Antibody design against an SMI1/KNR4 family protein

The target was a bacterial protein of the SMI1/KNR4 family. Its site consisted largely of loops, with an aspartate-rich stretch and several aromatic side chains.

Target sequence: MKLLNAKELYDTFEYPESFQKVVELNLIDYDLWYLMSNEQVLTRIEGLKNRYPNRKLIPFARRDDSDDIACFEIGKADKVEIIHDFTGVGYEQRKEFETFWDWFKSAIDEMVEYNE

Starting antibody variable domains: VH: DVQLQESGPSLVKPSQTLSLTCSVTGDSITDKMSSWIRKFPGNRLEYMGFVSRSGKIHYNPSLKSRISITRDTSKNQYYLDLNSVTTEDTATYYCANGAPLYWGQGTLVTVSA VL: DIVLTQSPATLSVTPGNSVSLSCRASQSVDEDLHWYQQKSHESPRLLIKYANVLMSGIPSRFSGSGSGTDFTLSINSVETEDFGMYFCQQSKSKHVTFGGGTKLEIK

Structure prediction before any mutation:
């Protein structure tokens, strides 16, 4: 899977090195969480801009069993924000992780717990 | 706007298979999870199972031996088969999209000899 | 299974007054509790997800609170269109369950 370049998203955005590593290792499907394809990212980013115009979110993963999306945000390095898509403005963010690795570990833990 | 419509027989005889179709418009069934729920007389709701965006399936354990949920992405439809029905399976059956749920209109299925 | 107990079973209210509906879980569901409204001859409608997140298009007189085992749906200044059934649902367990419902009716 190849990542979109910053020109196709936001001029000031770069994917975190941690996320690039996970993509390089082809670690895409964690059962409950999945990394989004380039087509899905472009579609979702347009929808997020329309619904939450005061935010500059870059979606990168989605839940297989809900409308939740994991996003980076411009200016917040590799912090990961969990967005309840299709909610009212100001109610969309459920949770955040300080780093991509924190989110990734949580996603794997959820996969393990779901399959026990 | 997303719309869900259940279709199938309104009357099924005991021991037969209840088969329902959910037709989805306004969104692809591969973009949201697809669920079946039923409402018994007396307002009790039971979650029957789902097929995920990627096609993974989870069934309510109490139904696991009798239930099958499948989909046809080319028709944007998904299906419920419930085998060996009894009068206790009489309920209004809903398809639902997403999570939390966005519900279809529901269809009453009566199981009667 | 996680049992959700809703109380009261029936709640009679004069329009304009405020009410609270209770949902209690047999074990912690964290914030993974959702509220639905079902009016006569209609399908259920999602009001609130994850305990307190109001859905787009739902009037601001609805609100939700709680975490763990005790949850509340509040309706400030009930309107005539609010009468009907209210259900809670947990999604913490892979075996999703619903509460038994509260009927909100005119006093």
């Amino acid at each position: 899977m190849k990542l979109l370049n910053a020109k196709e998203l936001y001029d000031t955005f770069e994917y975190p090195e941690s996320f690039q590593k996970v993509v390089e290792l082809n670690l895409i499907d964690y059962d409950l969480w999945y990394l989004m394809s380039n087509e899905q990212v472009l579609t979702r980013i347009e929808g997020l801009k329309n619904r939450y115009p005061n935010r500059k979110l870059i979606p990168f993963a989605r839940r297989d069993d809900s409308d939740d999306i994991a996003c980076f945000e411009i200016g917040k390095a590799d912090k990961v924000e969990i967005i309840h898509d299709f909610t009212g403005v100001g109610y969309e963010q459920r949770k955040e992780f300080e780093t991509f690795w924190d989110w990734f570990k949580s996603a794997i833990d959820e996969m393990v717990e779901y399959n026990e | 706007d997303v719309q869900l419509q259940e279709s199938g027989p309104s009357l099924v005889k005991p021991s037969q298979t209840l088969s329902l179709t959910c037709s989805v418009t306004g969104d692809s069934i591969t973009d949201k999870m697809s669920s079946w729920i039923r409402k018994f007389p007396g307002n009790r709701l039971e979650y029957m199972g789902f097929v995920s965006r990627s096609g993974k399936i989870h069934y309510n354990p109490s139904l696991k031996s009798r239930i099958s949920i499948t989909r046809d992405t080319s028709k944007n439809q998904y299906y419920l088969d419930l085998n060996s029905v009894t009068t206790e399976d009489t309920a209004t059956y809903y398809c639902a999209n997403g999570a939390p749920l966005y519900w279809g209109q529901g269809t009453l299925v009566t199981v009667s000899a | 299974d996680i049992v959700l107990t809703q109380s009261p079973a029936t709640l009679s209210v004069t329009p304009g007054n405020s009410v609270s509906l209770s949902c209690r879980a047999s074990q912690s569901v964290d914030e993974d509790l959702h509220w639905y409204q079902q009016k006569s001859h209609e399908s259920p409608r999602l009001l609130i997800k994850y305990a307190n997140v109001l859905m787009s298009g739902i009037p601001s007189r609805f609100s939700g609170s709680g975490s763990g085992t005790d949850f509340t749906l509040s309706i400030n200044s009930v309107e005539t269109e609010d009468f009907g059934m209210y259900f809670c649902q947990q999604s913490k367990s892979k075996h999703v369950t619903f509460g038994g419902g509260t009927k909100l009716e005119i006093k």

Residues are numbered sequentially along each chain, not by an antibody scheme. Every structure and binding change here was a computational prediction, not an experimental observation. Each design was built on the best so far, called the template, and compared with it.

1. Light-chain Val53 to Ala, in CDR-L2, ranked far higher and became the template. Valine had rested against target Tyr91, whereas alanine only grazed His84, Thr87 and Tyr91. Nearby, light-chain Leu54 and Ser56 gained backbone hydrogen bonds with target Gly88 and Phe86, respectively, and light-chain Met55 met Phe86. The smaller side chain probably let this stretch settle closer.

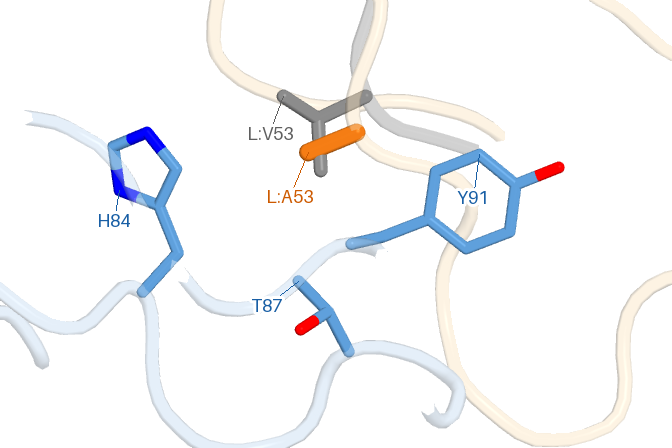
Light-chain Val53 (gray) to Ala (orange) is shown with target His84, Thr87 and Tyr91 (blue). Dashes in these pictures mark polar contacts in a single prediction; the discussion ignores those that don't recur across predictions.

2. Heavy-chain Ser54 to Lys, in CDR-H2, with light-chain Leu54 to Arg, was predicted to weaken binding. Lysine reached target Asp29 but gave up serine's side-chain hydrogen bond to Asp64. Arginine bonded to target Tyr91 but lost the backbone link to Gly88. Salt bridges elsewhere also disappeared, and neither edit was kept.

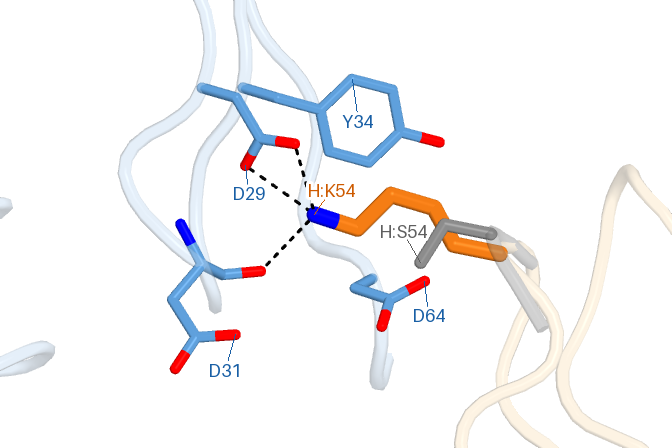
Heavy-chain Ser54 to Lys appears with target Asp29, Asp31, Tyr34 and Asp64.

3. Light-chain Asn52 to Asp, in CDR-L2, left the ranking about the same, so the template stood. Both side chains merely brushed target Tyr91, and the added charge found no partner.

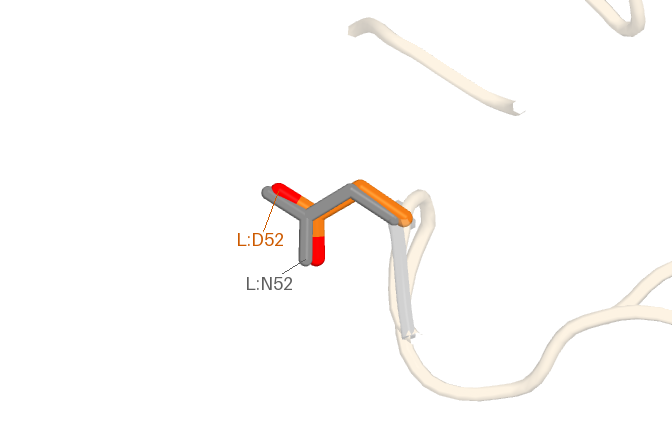
Light-chain Asn52 to Asp is shown, with no target residue near enough to draw.

4. Heavy-chain Lys32 to Phe, in CDR-H1, and light-chain Lys49 to Tyr, in the framework, ranked about level with the template and were not retained. Phenylalanine exchanged a salt bridge with target Asp67 for contact with Phe86. Tyrosine still lay against target His84 and Thr87 but lacked the bond to the Asp85 backbone. New packing may have offset lost polar contacts.

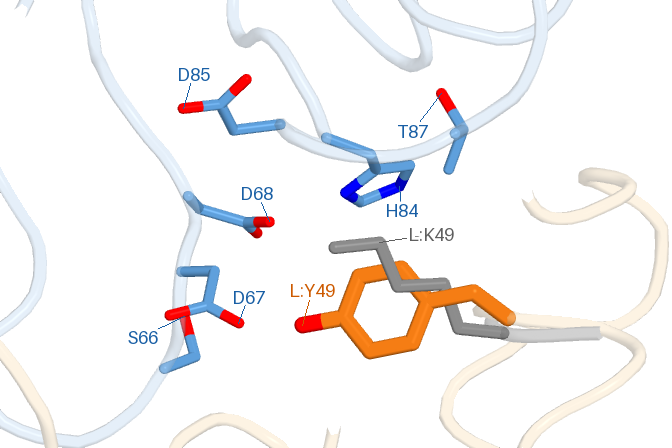
Light-chain Lys49 to Tyr appears with target His84, Asp85 and Thr87.

5. Heavy-chain Lys32 to Arg, with light-chain Ala53 to Val, ranked far lower. Arginine preserved the salt bridge to target Asp67 and reached Phe86, while valine pressed against Thr87 and Arg94. Heavy-chain Ala99 lost its backbone bond to target Asp67. Given the first design, the restored valine was the likelier cause, and the template kept alanine.

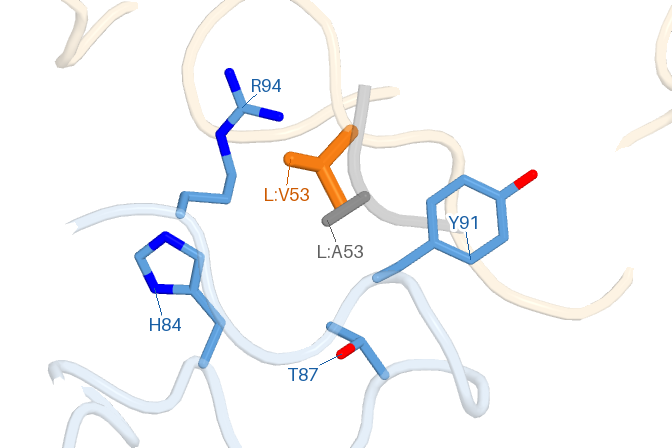
Light-chain Ala53 to Val is drawn beside target His84, Thr87, Tyr91 and Arg94.

6. Light-chain Ser56 to Gln, in CDR-L2, made little difference to predicted binding and was set aside. The hydrogen bond to target Phe86 survived, presumably because it joined backbone to backbone and needed no particular side chain.

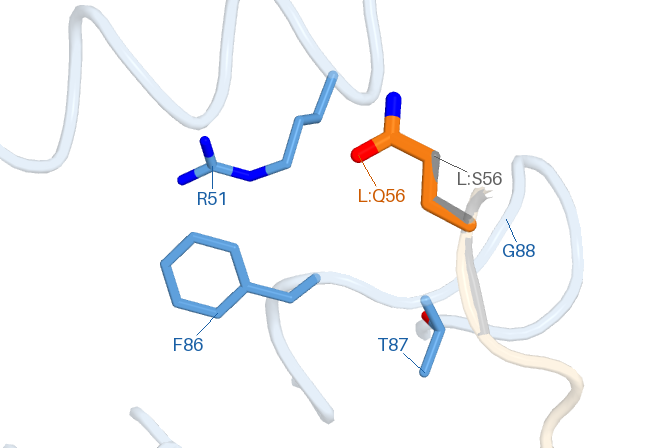
Light-chain Ser56 to Gln appears with target Arg51, Phe86, Thr87 and Gly88.

7. Heavy-chain Lys32 to Gln, with light-chain Asn52 to Asp, was predicted to strengthen binding, and both edits entered the template. Glutamine gave up the salt bridge to target Asp67, while the aspartate now paired with target Arg94 in place of light-chain Asp32. Heavy-chain Leu101 gained contact with target Phe86, and light-chain Tyr50 bonded to target Asp68. Since the aspartate alone had been neutral, the gain probably required glutamine, by itself or in combination.

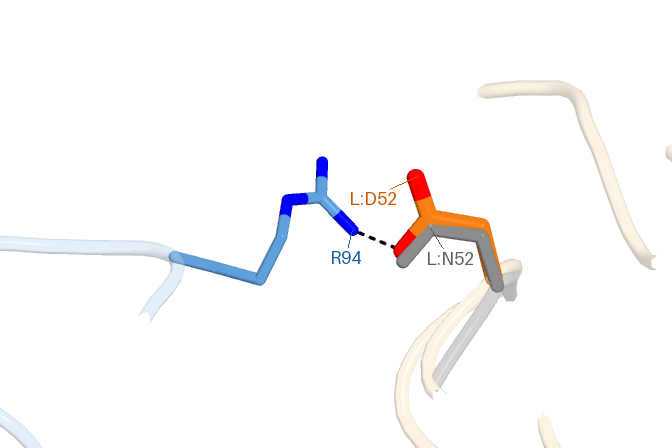
Light-chain Asn52 to Asp is shown beside target Arg94.

8. Heavy-chain Phe50 to Trp, in CDR-H2, with light-chain Leu54 to Val, ranked about the same, leaving the template unchanged. One aromatic ring replaced another against target Asp65, and valine kept leucine's contacts with Gly88 and Tyr91. Light-chain Tyr50 lost touch with target Asp68 at no evident cost.

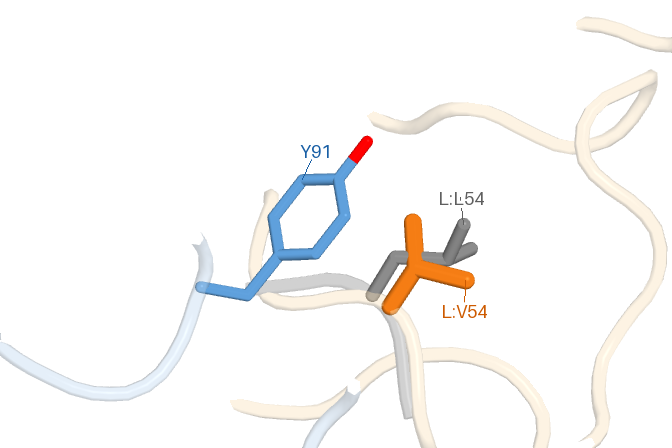
Light-chain Leu54 to Val is shown beside target Tyr91.

9. Light-chain Tyr50 to Lys and Ser56 to Thr, both in CDR-L2, ranked lower and were dropped. Lysine stayed against target His84 but lost tyrosine's contacts with Asp68. Threonine added hydrogen bonds to the target backbone from Phe86 to Gly88, apparently too little to make up for removing tyrosine.

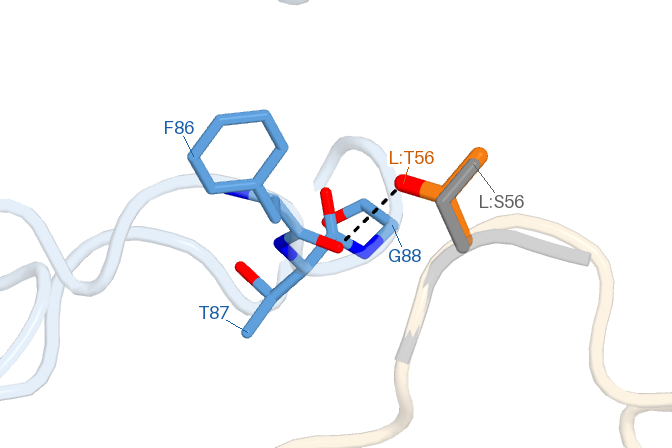
Light-chain Ser56 to Thr appears with target Phe86, Thr87 and Gly88.

10. Heavy-chain Leu101 to Phe, in CDR-H3, with light-chain Ala53 to Phe, was predicted to weaken binding greatly and was rejected. The heavy-chain ring lost leucine's contact with target Phe86, while the light-chain ring lay across Thr87, Gly88 and Tyr91. The antibody shifted, and heavy-chain Arg53 lost its backbone bonds to target Asp64. Bulk at either position may have displaced it.

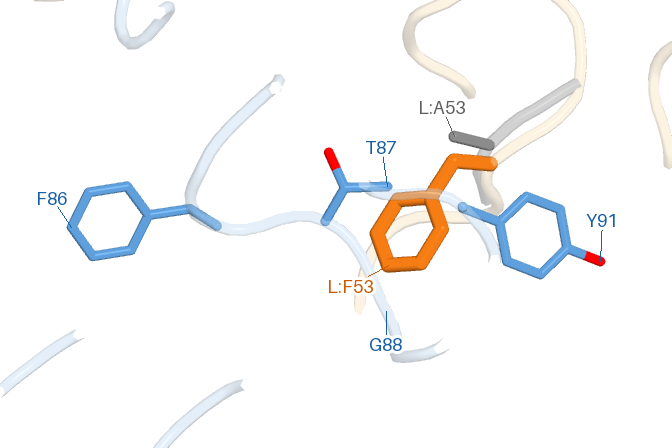
Light-chain Ala53 to Phe is shown near target Thr87, Gly88 and Tyr91, with the old binder overlaid on the new pose.

11. Heavy-chain Ser52 to Thr, in CDR-H2, and light-chain Lys94 to Asn, in CDR-L3, hardly moved the ranking and were not kept. Threonine preserved the hydrogen bond to target Asp64 and also touched Asp65. Asparagine lost lysine's hold on target Tyr114, although heavy-chain Lys56 now met that residue, perhaps compensating.

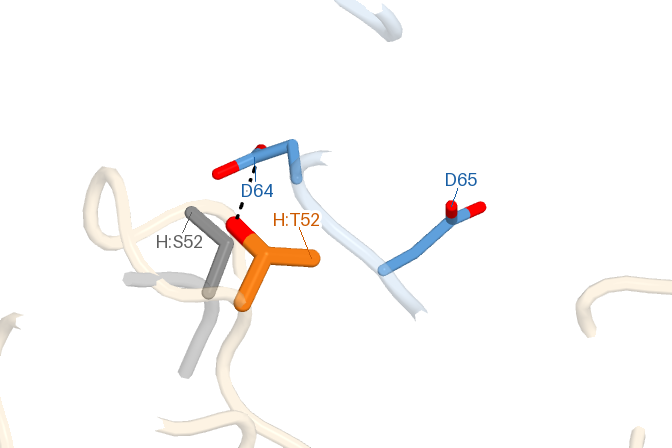
Heavy-chain Ser52 to Thr appears with target Asp64 and Asp65.

12. Light-chain Tyr50 to Gln ranked lower on its own, so tyrosine stayed. Glutamine still touched target His84 but neither packed against nor bonded to Asp68. Designs 8 and 11 had lost those Asp68 contacts without penalty, which suggested that the aromatic ring itself mattered.

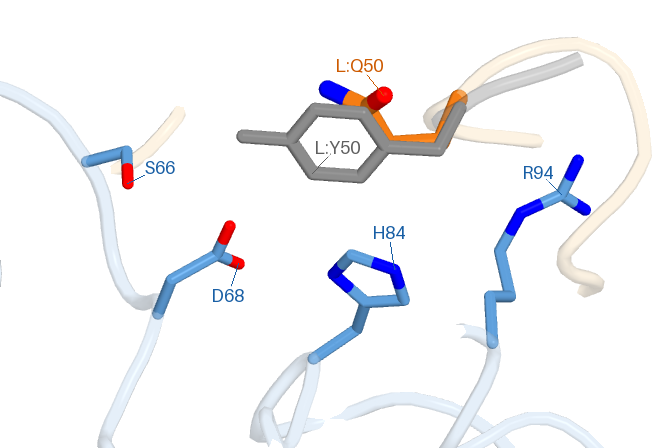
Light-chain Tyr50 to Gln is drawn with target Ser66, Asp68, His84 and Arg94.

13. With heavy-chain His58 to Arg, in CDR-H2, and light-chain Met55 to Phe, in CDR-L2, the design ranked far lower and was discarded. Arginine traded a hydrogen bond to target Tyr114 for a salt bridge with Asp31. Phenylalanine met target Phe86 as methionine had, while light-chain Lys49 came away from target His84. These modest changes did not explain so large a fall.

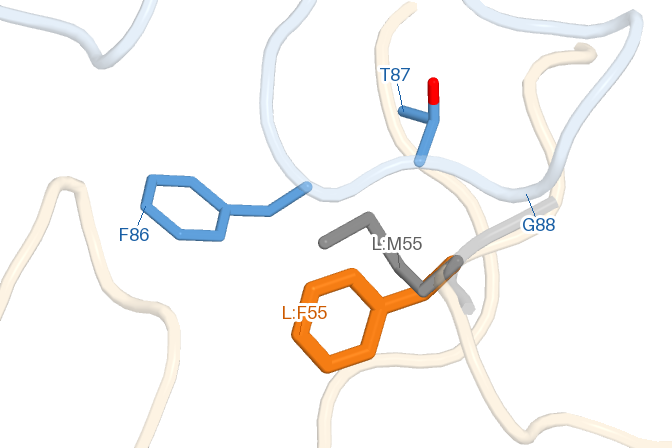
Light-chain Met55 to Phe appears with target Phe86, Thr87 and Gly88.

14. Heavy-chain Phe50 to Tyr and Ser52 to Arg ranked higher and gave a new template. Serine had contacted only target Asp64. Arginine formed salt bridges with target Asp31 and Asp64, lay against Asp65 and hydrogen-bonded to Tyr114, while the new tyrosine left Asp65 and only skimmed Tyr114. A long, positive side chain plausibly suited this acidic patch, though neither edit was tested alone.

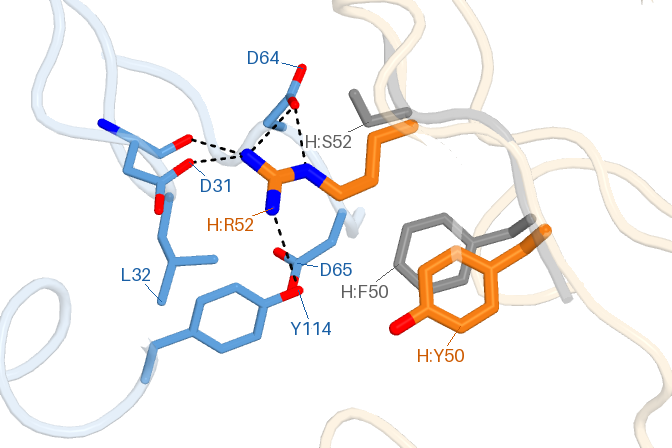
Heavy-chain Ser52 to Arg and Phe50 to Tyr are shown with target Asp31, Asp64, Asp65 and Tyr114.

15. Light-chain Tyr50 to Asp was predicted to weaken binding and was not adopted. Aspartate bonded to target His84 but placed a negative charge beside Asp68. Light-chain Lys49 paired with target Asp68 and let go of Asp85 and Thr87. Repulsion may have compounded the loss of the ring.

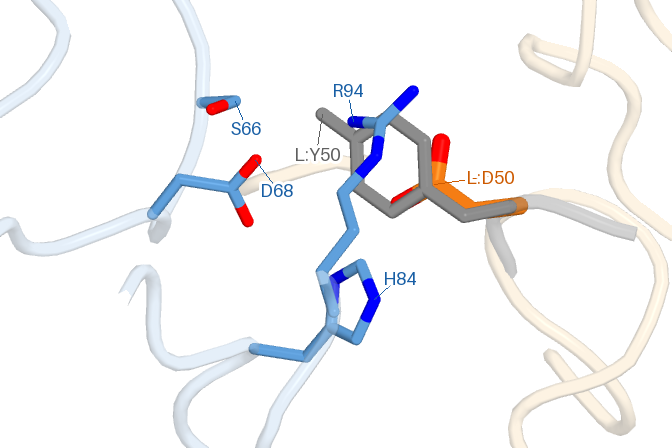
Light-chain Tyr50 to Asp appears with target Ser66, Asp68, His84 and Arg94.

16. Heavy-chain Ser54 to Thr, with light-chain Lys94 to Pro, ranked lower, and the template stood. Threonine leaned on target Tyr34 and lost serine's hydrogen bonds to Asp64. Proline touched target Tyr114 without bonding to its backbone. That bond had seemed dispensable in design 11, pointing toward the serine edit, though proline's rigidity could also have contributed.

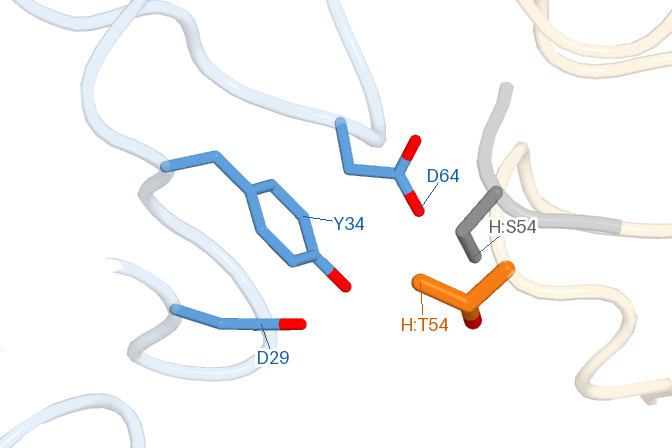
Heavy-chain Ser54 to Thr is drawn beside target Asp29, Tyr34 and Asp64.

17. Heavy-chain Arg53 to Leu, in CDR-H2, with light-chain Asp52 to Phe, left predicted binding about the same and was not carried forward. Leucine kept the backbone bonds to target Asp64, shedding both the salt bridge to Asp67 and a like-charge approach to Arg62. Phenylalanine replaced the salt bridge to target Arg94 with packing. Gains and losses may have cancelled.

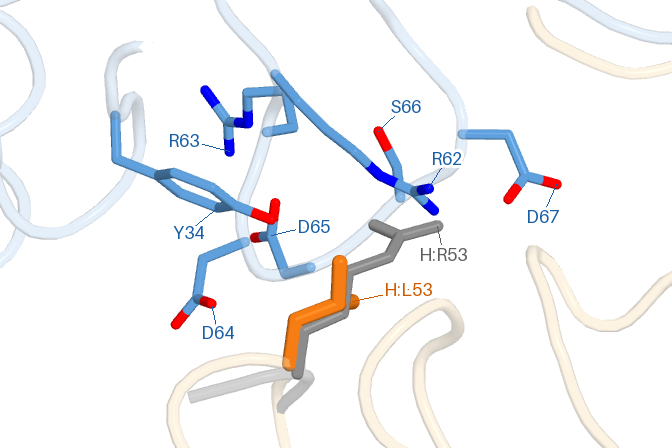
Heavy-chain Arg53 to Leu appears with target Arg62, Asp64 and Asp67.

18. Light-chain Leu54 to Val and Ser56 to Gly ranked about level with the template, which remained in place. The backbone bonds to target Gly88 and Phe86 persisted, as did contact with Tyr91, suggesting that these positions worked mainly through their backbone.

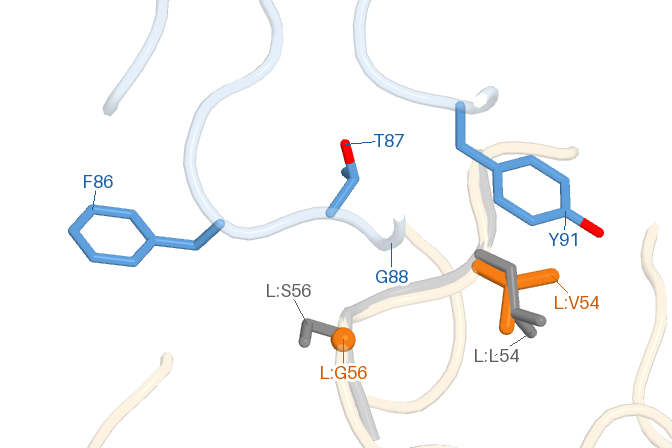
Light-chain Leu54 to Val and Ser56 to Gly are shown with target Phe86, Gly88 and Tyr91.

Design 14 was the best overall and ranked far higher than the start, with a confidently predicted interface. It carried heavy-chain Lys32 to Gln, Phe50 to Tyr and Ser52 to Arg, together with light-chain Asn52 to Asp and Val53 to Ala.

Final sequence: VH: DVQLQESGPSLVKPSQTLSLTCSVTGDSITDQMSSWIRKFPGNRLEYMGYVRRSGKIHYNPSLKSRISITRDTSKNQYYLDLNSVTTEDTATYYCANGAPLYWGQGTLVTVSA VL: DIVLTQSPATLSVTPGNSVSLSCRASQSVDEDLHWYQQKSHESPRLLIKYADALMSGIPSRFSGSGSGTDFTLSINSVETEDFGMYFCQQSKSKHVTFGGGTKLEIK

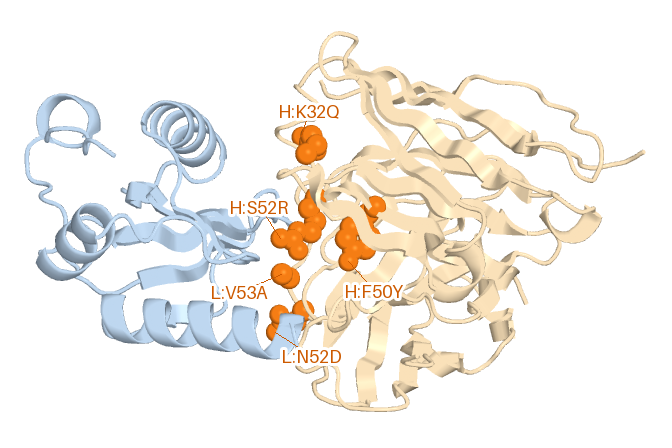
The final complex shows the target in pale blue, the binder in pale orange and the changed side chains as orange spheres.

At the target's acidic patch, the predictions favored positive charge and hydrogen bonding from the heavy chain: Arg52, introduced with Tyr50, and Lys56 faced target Asp31, while the small heavy-chain Ser54 bonded to target Asp64. Along the target's Phe86 loop, they favored a small light-chain residue 53, with light-chain positions 54 and 56 supplying backbone bonds. Flexible, nonpolar light-chain Met55 and heavy-chain Leu101 covered target Phe86, and the aromatic light-chain Tyr50 lay against target Asp68 and His84. Light-chain Asp52, opposite target Arg94, was favored in company with a neutral heavy-chain Gln32.

The predictions argued most clearly against enlarging light-chain Ala53 or replacing light-chain Tyr50 with a charged or amide side chain. From paired edits only, they also discouraged replacing heavy-chain Ser54, placing arginine at heavy-chain 58, or putting phenylalanine at light-chain 55 or heavy-chain 101. Overall, they appeared to favor a close backbone fit over simply adding side-chain contacts.